# Reshaping an antibody interface against a bacterial DUF3489 protein

The target was a bacterial DUF3489 domain-containing protein: MASEKIEVENVNHPGKTNRVDAAKYRAARAAMLKLLPKKAPGMTQHEMMVAMRDALPESLFPGTTTSWWMKTVQLDLEAKGLVVREATKPLRWRKK

The starting binder was an antibody Fv: VH: QVQLQESGPGLVKPSQTLSLTCSFSGFSPKKYYFLLGWIRQPSGKGLEWLAYILNLDEDDYNPSLKSRLTISKDTSKNQVSLKITSVTAADTAVYFCARWNLQNADYWGQGTLVTVSS VL: DIQMTQSTSSLSASVGDRVTITCRASQRDDFFVAWYQQKPGKAVKLLIYYTILLKSGVPSRFSGSGSGTDYTLTISSLQQEDFATYFCQQDLLDYETFGQGTKLEIK

Predicted complex (target, then binder):
């Protein structure tokens, strides 16, 4: 049975979408939305990647880099206005 | 090994503040990630999530109870605390401390009974 | 708010039986279901997370399934130690909601 796909956006490429595995996307999305703080300035990509590696199940993300799904979800949620980047050095992200 | 131990007063009078402490060991709070919290169970009933403390001292609360709840942490003592104000008989329950792996409470304490009675 | 309902509060079964416990969400959304085992005097254990995944150390006789609004925990061959109360849980976004529990008792 073919796995379900969903379309995701990328804040850096408005108007373009990609199709990705829905189960993996939903799992990574739920983890990111739970992880990110509402208070500024938020978390760096490194902090997010470490936390999501700890939280995401190996069996759903076997041999696959968590960083790719983290970035995919982050860019989509940012495009949809659910995640905001803060202009810190390094950059940080939080929930809106 | 992850271990969580609840400590509470046993008996609290109505209208007072209930204070609970969870002592934890077997893991270190992550610099930017810490998820420990509270679930309660009235006798013979289901589980009700109360609160957990999140990354960077953010906290999250059950919306139906939020006005009465305060969660805090003391990392120097490896403790997380919960306060519930203005208690009534409806707050009588076993109170559990738990750790979340973001999504799910993957380690639980054994629980401590708190009875609210005059 | 999404409510999780376990319509069966108590279920009787014998060692060796195949047991299915059900959980229904009040509406469909992008959540996952977890299943927990509670025994008196013991710490609650996480069994299943992400609807279908076994937590490390959980016997393979436990399995989870479901989608949309209907979710199940299955024990393929009931053992003596499996007599307990089972809770489902959804973890949508900013809050946690548990089912009422299903007590699995000796027939």

All structures and changes in binding described here were computed, not measured. Heavy- and light-chain residues carry the prefixes H: and L:, target residues carry none, and numbering runs sequentially along each chain.

The site spanned a helix running through R26, A27, K34 and L35, the following P37–K39 loop, and a second helical stretch around A51 and A55 that led to P57. Each mutant was built on and compared with the best design so far, called the reference, which was initially the starting Fv.

## The light-chain face and the target's lysine loop

The first mutant was H:N101V/L:Y50A/L:D94G. L:Y50 had rested against A27 and P57, H:N101 had grazed A55, and L:D94 had no lasting contact. In the prediction, these substitutions seemed to hurt binding badly. No reliable pose emerged, so new contacts could not be read. Losing the tyrosine ring was a plausible cause, though the other changes could have contributed.

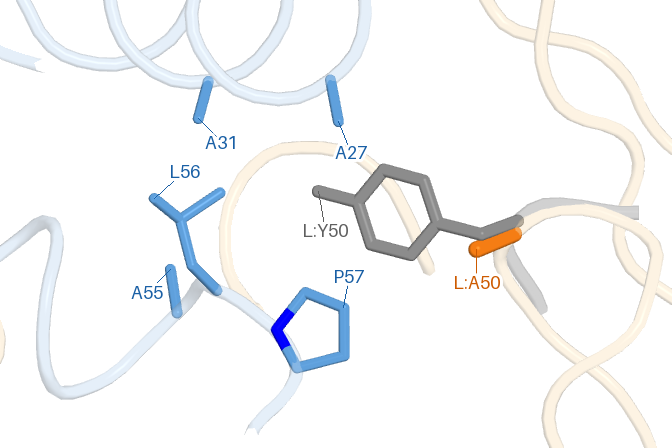
L:Y50A laid onto the reference pose, with the old side chain gray, the new one orange, and target residues including A27 and P57 blue. Here and below, any dashes link polar atoms that lie close in one sampled model; a bond that most other predictions lack is treated as absent in the text.

In L:F32Y/L:D94H/L:E96D, the old L:F32 had packed against R26 and A27, L:E96 had formed a salt bridge with K34, and L:D94 had no steady partner. Against the reference, this mutant was predicted to bind more weakly. Its placement was uncertain. The shorter aspartate may have struggled to reach K34, or the added hydroxyl may have fitted poorly.

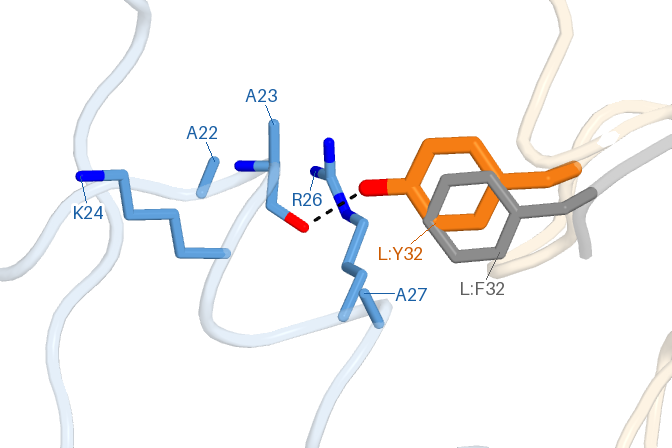
L:F32Y with target residues A23, R26 and A27.

H:Y32F/H:E58K/L:L53M replaced a glutamate that lay against P37 and hydrogen-bonded to the backbone of K38 and K39. L:L53 had touched P57, while H:Y32 had no steady contact. Upon these changes, the complex was predicted to form far less readily. No dependable structure resulted, but a lysine side chain cannot accept hydrogen bonds from backbone amides, and the loop's own lysines would probably repel it.

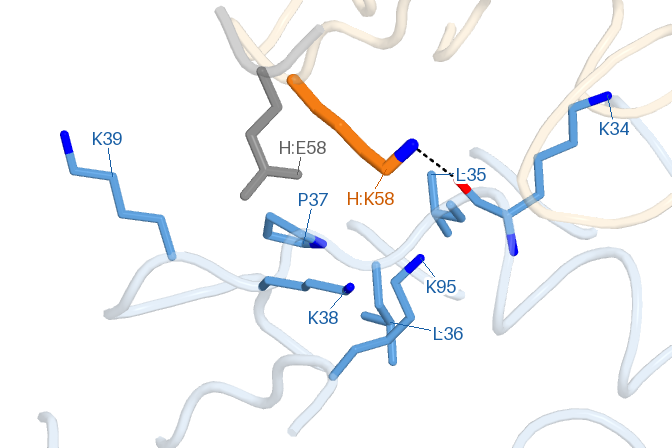
H:E58K with target residues P37, K38 and K39.

L:F32E alone exchanged the ring lying on R26 and A27 for an acid. The computed change in binding was a large decrease. The mutant had no trustworthy pose. Although glutamate can pair with arginine, this position apparently depended on a broad nonpolar face against the arginine's stem and the alanine.

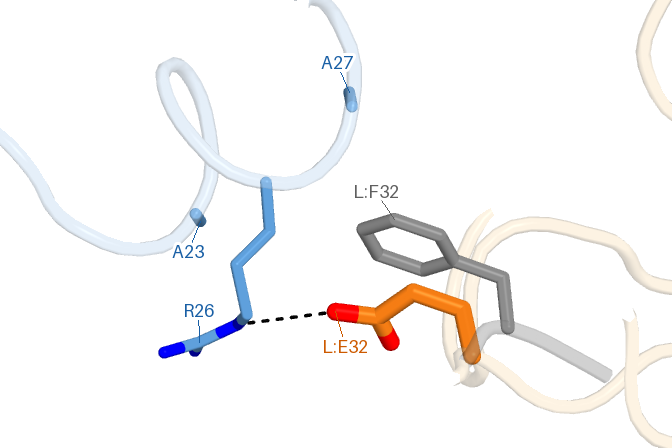
L:F32E with target residues A23, R26 and A27.

## The heavy-chain loops around K34 and L35

H:Y33W/H:E58W/H:L102Y enlarged three interface residues. H:Y33 had touched L35 and A51, and H:E58 the lysine loop. H:L102 had nestled among K34, L35 and A55, its backbone hydrogen-bonded to K34. For this mutant, predicted binding was far lower. It could not be placed reliably, perhaps because the larger rings crowded surfaces that already met.

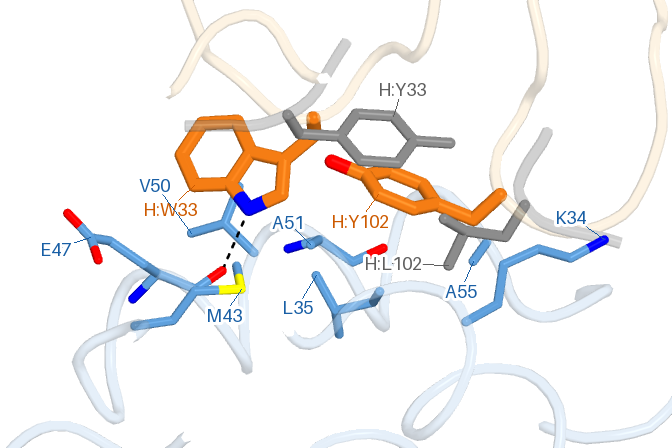
H:Y33W/H:L102Y with target residues K34, L35, A51 and A55.

H:E58D/H:L102D/L:F32Y altered the glutamate on the lysine loop, the leucine beside L35 and the ring on R26. Adding these substitutions was expected to make binding much weaker. No clear pose remained. Burying a charge in place of leucine was a likely cost, although its share could not be separated.

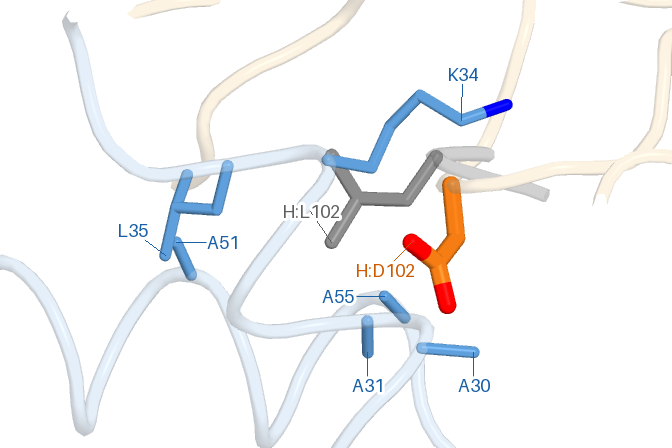
H:L102D laid onto the reference pose, with target residues K34, L35 and A55.

H:N55Y changed a CDR-H2 residue that had no stable contact with the target. In the model, it seemed to matter little for binding, and it was not kept. The tyrosine found no partner either, which probably explained the result. Elsewhere, L:L53 picked up a contact with L60, to no evident benefit.

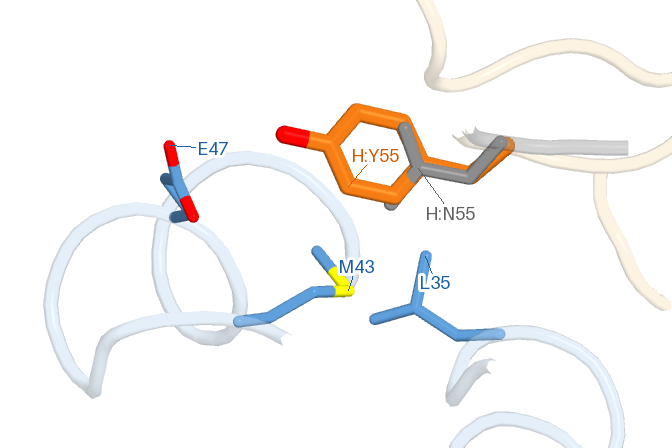
H:N55Y with target residues L35, M43 and E47.

H:Y52W/H:E58Q/H:L102D replaced a tyrosine that both leaned on and hydrogen-bonded to K34, along with the loop-binding glutamate and the leucine on L35. Compared with the reference, the mutant was predicted to bind far more weakly. Its contacts were unresolved, but the missing hydroxyl, the neutralized glutamate and an aspartate in nonpolar surroundings could each have been costly.

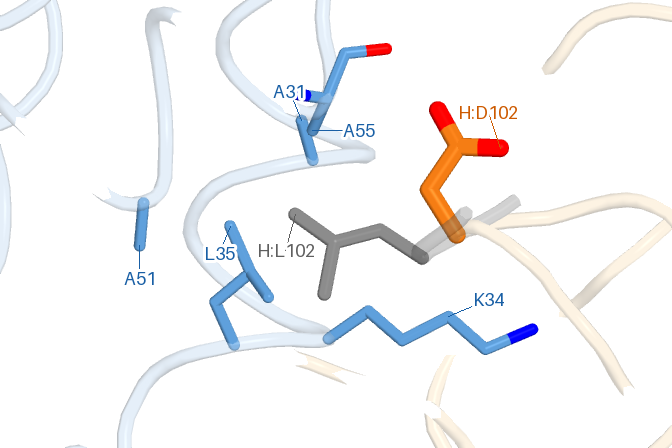
H:L102D with target residues A31, K34, L35 and A55.

In H:Y32M/H:Y52W/H:L54D, only H:Y52 had held a steady partner, K34. With these substitutions, the modelled complex formed much less readily. There was no convincing pose. Suspicion fell on tryptophan, which is bulkier than tyrosine and lacks its hydroxyl, but the other two substitutions might have distorted the binder's loops.

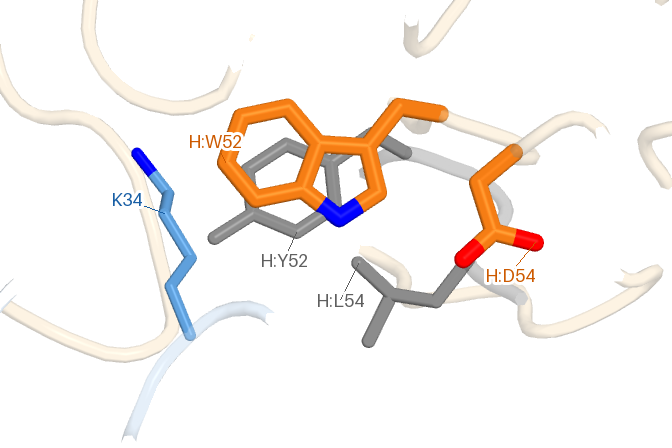
H:Y52W/H:L54D with target residue K34.

H:K30Y/H:E58W/H:L102Y put aromatic rings in place of the noncontacting H:K30, the glutamate on P37–K39 and the leucine among K34, L35 and A55. The predicted effect on binding was a steep decrease. The pose was again uncertain. Two mutants sharing H:E58W/H:L102Y had now fared alike, suggesting that at least one of those rings did not fit.

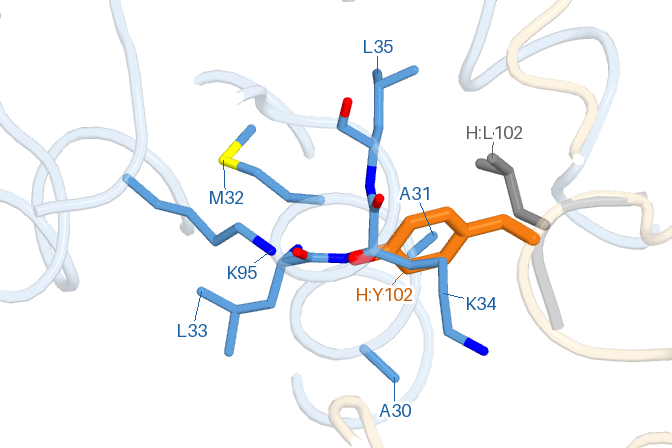
H:L102Y laid onto the reference pose, with target residues A31, K34 and L35.

## The nonpolar surface from L35 to P57

H:L102Q changed only the leucine that met K34, L35 and A55. For this substitution, computed binding was much lower. No new contacts could be assigned with confidence. Glutamine offers the same backbone for hydrogen bonding, so the loss pointed to the nonpolar side chain as the important feature.

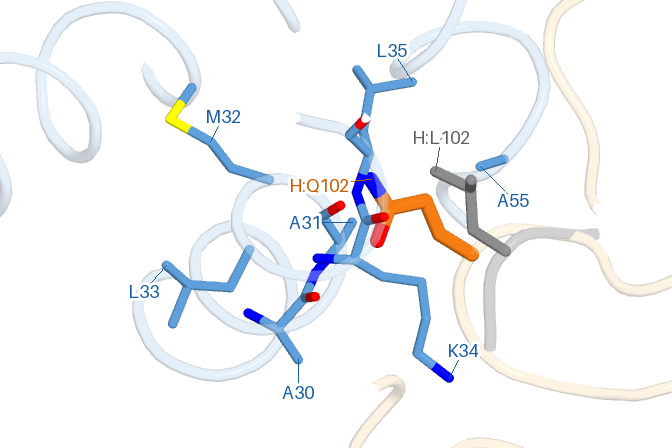
H:L102Q laid onto the reference pose, with target residues K34, L35 and A55.

L:Y50V replaced the ring spanning A27 and P57 with a small branched side chain. Introducing it was expected to weaken binding greatly. As with the earlier mutant carrying alanine here, no reliable pose emerged. Being hydrophobic was apparently not enough, and the reach and flat face of tyrosine probably suited the proline better.

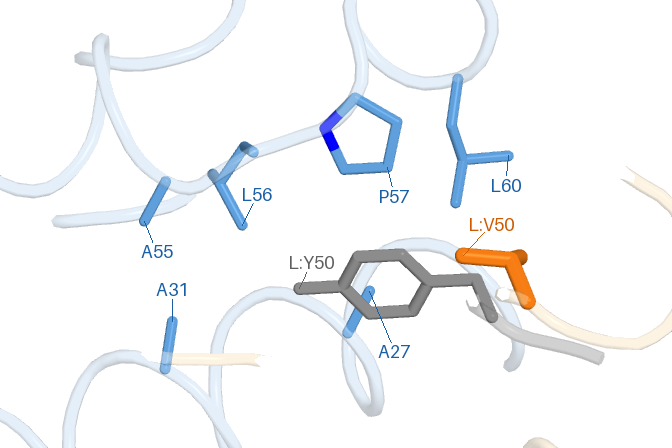
L:Y50V with target residues A27, P57 and L60.

H:Y32N/H:N101V/H:L102N changed a tyrosine without steady contacts, an asparagine brushing A55 and the leucine against L35. Together they seemed to hurt predicted binding. The pose was unresolved, though another polar replacement for H:L102 was a likely liability. The contacts did not explain why the loss was milder than with H:L102Q.

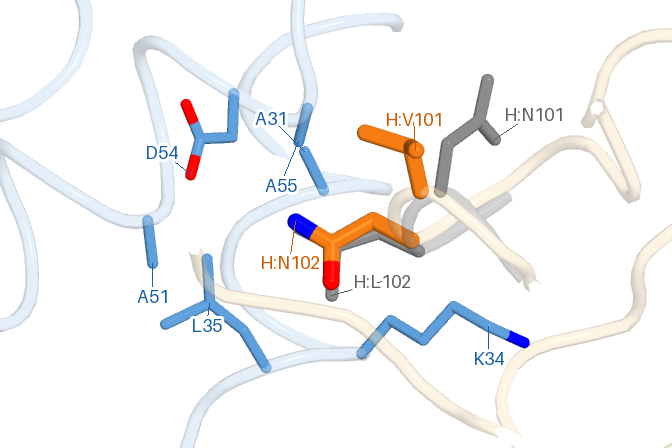
H:N101V/H:L102N with target residues K34, L35, D54 and A55.

## Along the helix from R26 to K34

L:D30S removed a CDR-L1 aspartate that had rested on R26 and formed a salt bridge with it. Set against the reference, this mutant was predicted to bind far more tightly, and it became the new reference.

The serine made no steady contact. Across the interface, however, H:Y32 now lay against M43 and hydrogen-bonded to E47, while H:Y33 lost L35 and gained a hydrogen bond to D54. Releasing the salt bridge may have let the Fv settle into a position that suited the heavy chain. Exposed ion pairs often contribute little, because water already solvates both charges well.

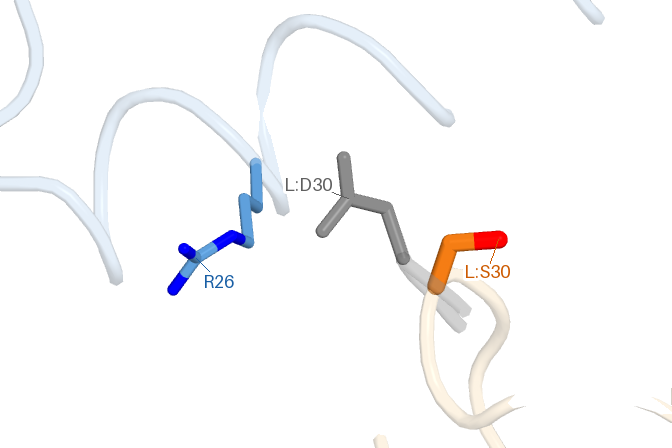
L:D30S with target residue R26.

H:Q103V altered a CDR-H3 glutamine that, in the new reference, only skimmed A27, A30 and A31. Upon this substitution, the complex was predicted to form less readily. Valine packed against K34 and the H:L102 backbone regained a hydrogen bond to that lysine, but H:Y33 lost its bond to D54. The rigid branch next to valine's backbone may have shifted the fit at a net cost.

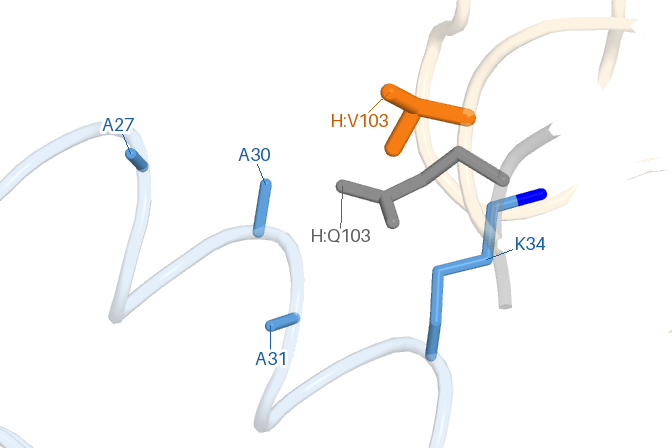
H:Q103V with target residues A27, A30, A31 and K34.

## M43, the lysine loop and the surroundings of K34

H:Y32P/H:L56Y/H:Q103L changed all three heavy-chain CDRs. H:Y32 had touched M43 and hydrogen-bonded to E47, H:L56 had rested on P37, and H:Q103 had skimmed the helix. The computed change in binding was a large increase, and this mutant, still carrying L:D30S, became the reference.

H:P32 packed against L35 and M43, H:Y56 covered both P37 and M43, and H:L103 lay against K34. H:Y33 also gained A55 and L:L53 gained L60, while H:N101 lost A55. Broader nonpolar packing plausibly outweighed the lost bond to E47, but no single substitution could be credited. Valine at H:103 had also touched K34, so that contact alone did not explain the gain.

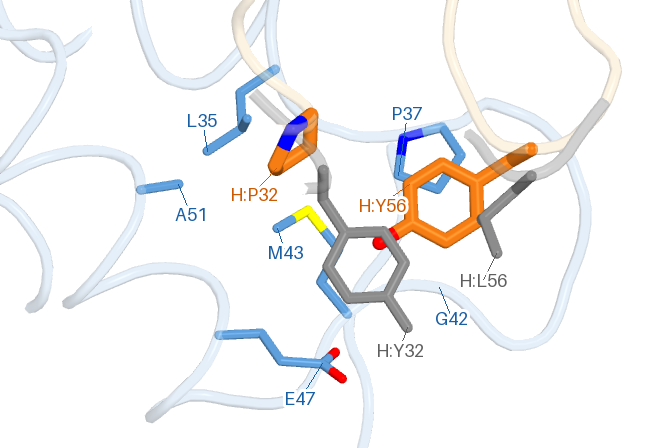
H:Y32P/H:L56Y with target residues L35, P37, M43 and E47.

In H:E58D/H:L102V/L:F31I, the glutamate had lain along P37–K39, bonding to the backbone of both lysines. The leucine had touched A31, K34, L35 and A55, and L:F31 had grazed R26. For this mutant, predicted binding was lower.

H:D58 kept P37 and K38 but lost K39, H:V102 no longer reached A55, and L:I31 had no steady partner. Packing of L:L53 on L60 and L:D91 on K34 also disappeared. New backbone hydrogen bonds from H:V102 to K34 and H:D59 to K38, plus a salt bridge from H:D60 to K38, apparently failed to make up for the shorter side chains.

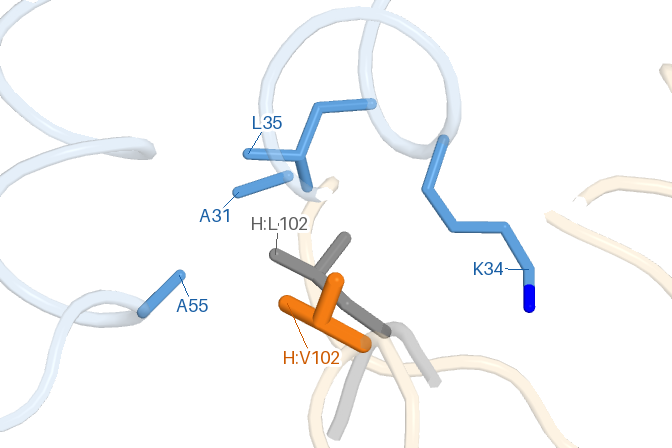
H:L102V with target residues A31, K34, L35 and A55.

H:E58D/H:N104Y/L:D91A changed the same loop-binding glutamate, the noncontacting H:N104, and an aspartate that packed against K34 and formed a salt bridge with it. Adding these substitutions was expected to make binding weaker, so the reference stood.

Neither H:Y104 nor L:A91 held a steady contact, H:D58 again missed K39, and H:P32 lost L35, although H:D60 paired with K38. The shorter reach along the loop and the missing charge beside K34 were both plausible causes.

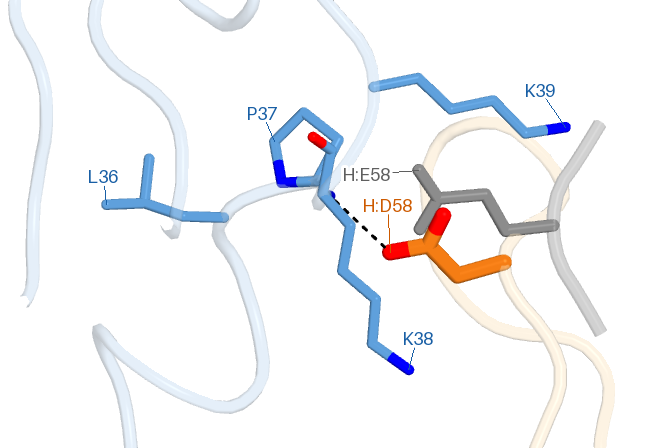
H:E58D with target residues P37, K38 and K39.

## What the target wants from a binder

The best design carried H:Y32P/H:L56Y/H:Q103L/L:D30S and was predicted, with a confidently modelled interface, to bind far more tightly than the start: VH: QVQLQESGPGLVKPSQTLSLTCSFSGFSPKKPYFLLGWIRQPSGKGLEWLAYILNYDEDDYNPSLKSRLTISKDTSKNQVSLKITSVTAADTAVYFCARWNLLNADYWGQGTLVTVSS VL: DIQMTQSTSSLSASVGDRVTITCRASQRDSFFVAWYQQKPGKAVKLLIYYTILLKSGVPSRFSGSGSGTDYTLTISSLQQEDFATYFCQQDLLDYETFGQGTKLEIK

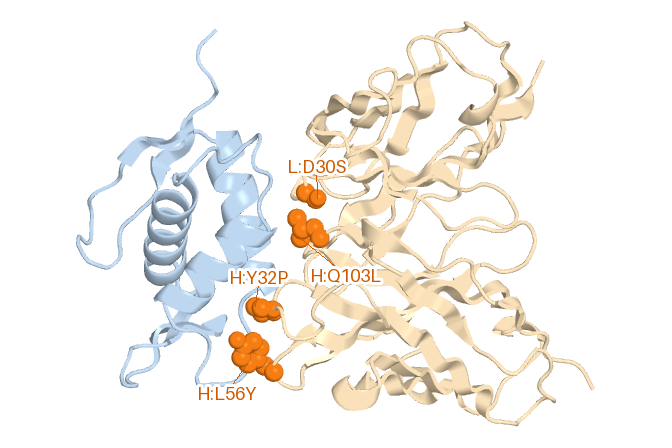
The whole final complex, with the target pale blue, the binder pale orange, and side chains that differ from the start as orange spheres.

The predictions favored surrounding K34 with acids at L:91 and L:96, hydrogen bonds from H:Y52 and the L:L93 backbone, and leucines at H:102 and H:103. Single substitutions gave the clearest support to leucine at H:102 beside L35 and A55, an aromatic ring at L:32 over R26 and A27, and another at L:50 against P57.

The lysine loop appeared best served by the reach and charge of glutamate at H:58, and the M43 patch by proline at H:32 with tyrosine at H:56, although these positions were only changed in combinations. H:Y33 added a hydrogen bond to D54, while L:Y49 and L:L53 helped cover P57. At L:30, serine was favored over an aspartate paired with R26.

The predictions argued against polar residues at H:102, an acid at L:32, small side chains at L:50 and valine at H:103. With less certainty, they also disfavored changing the size of H:L102, replacing H:E58, putting tryptophan at H:33 or H:52, and shortening or removing the acids around K34.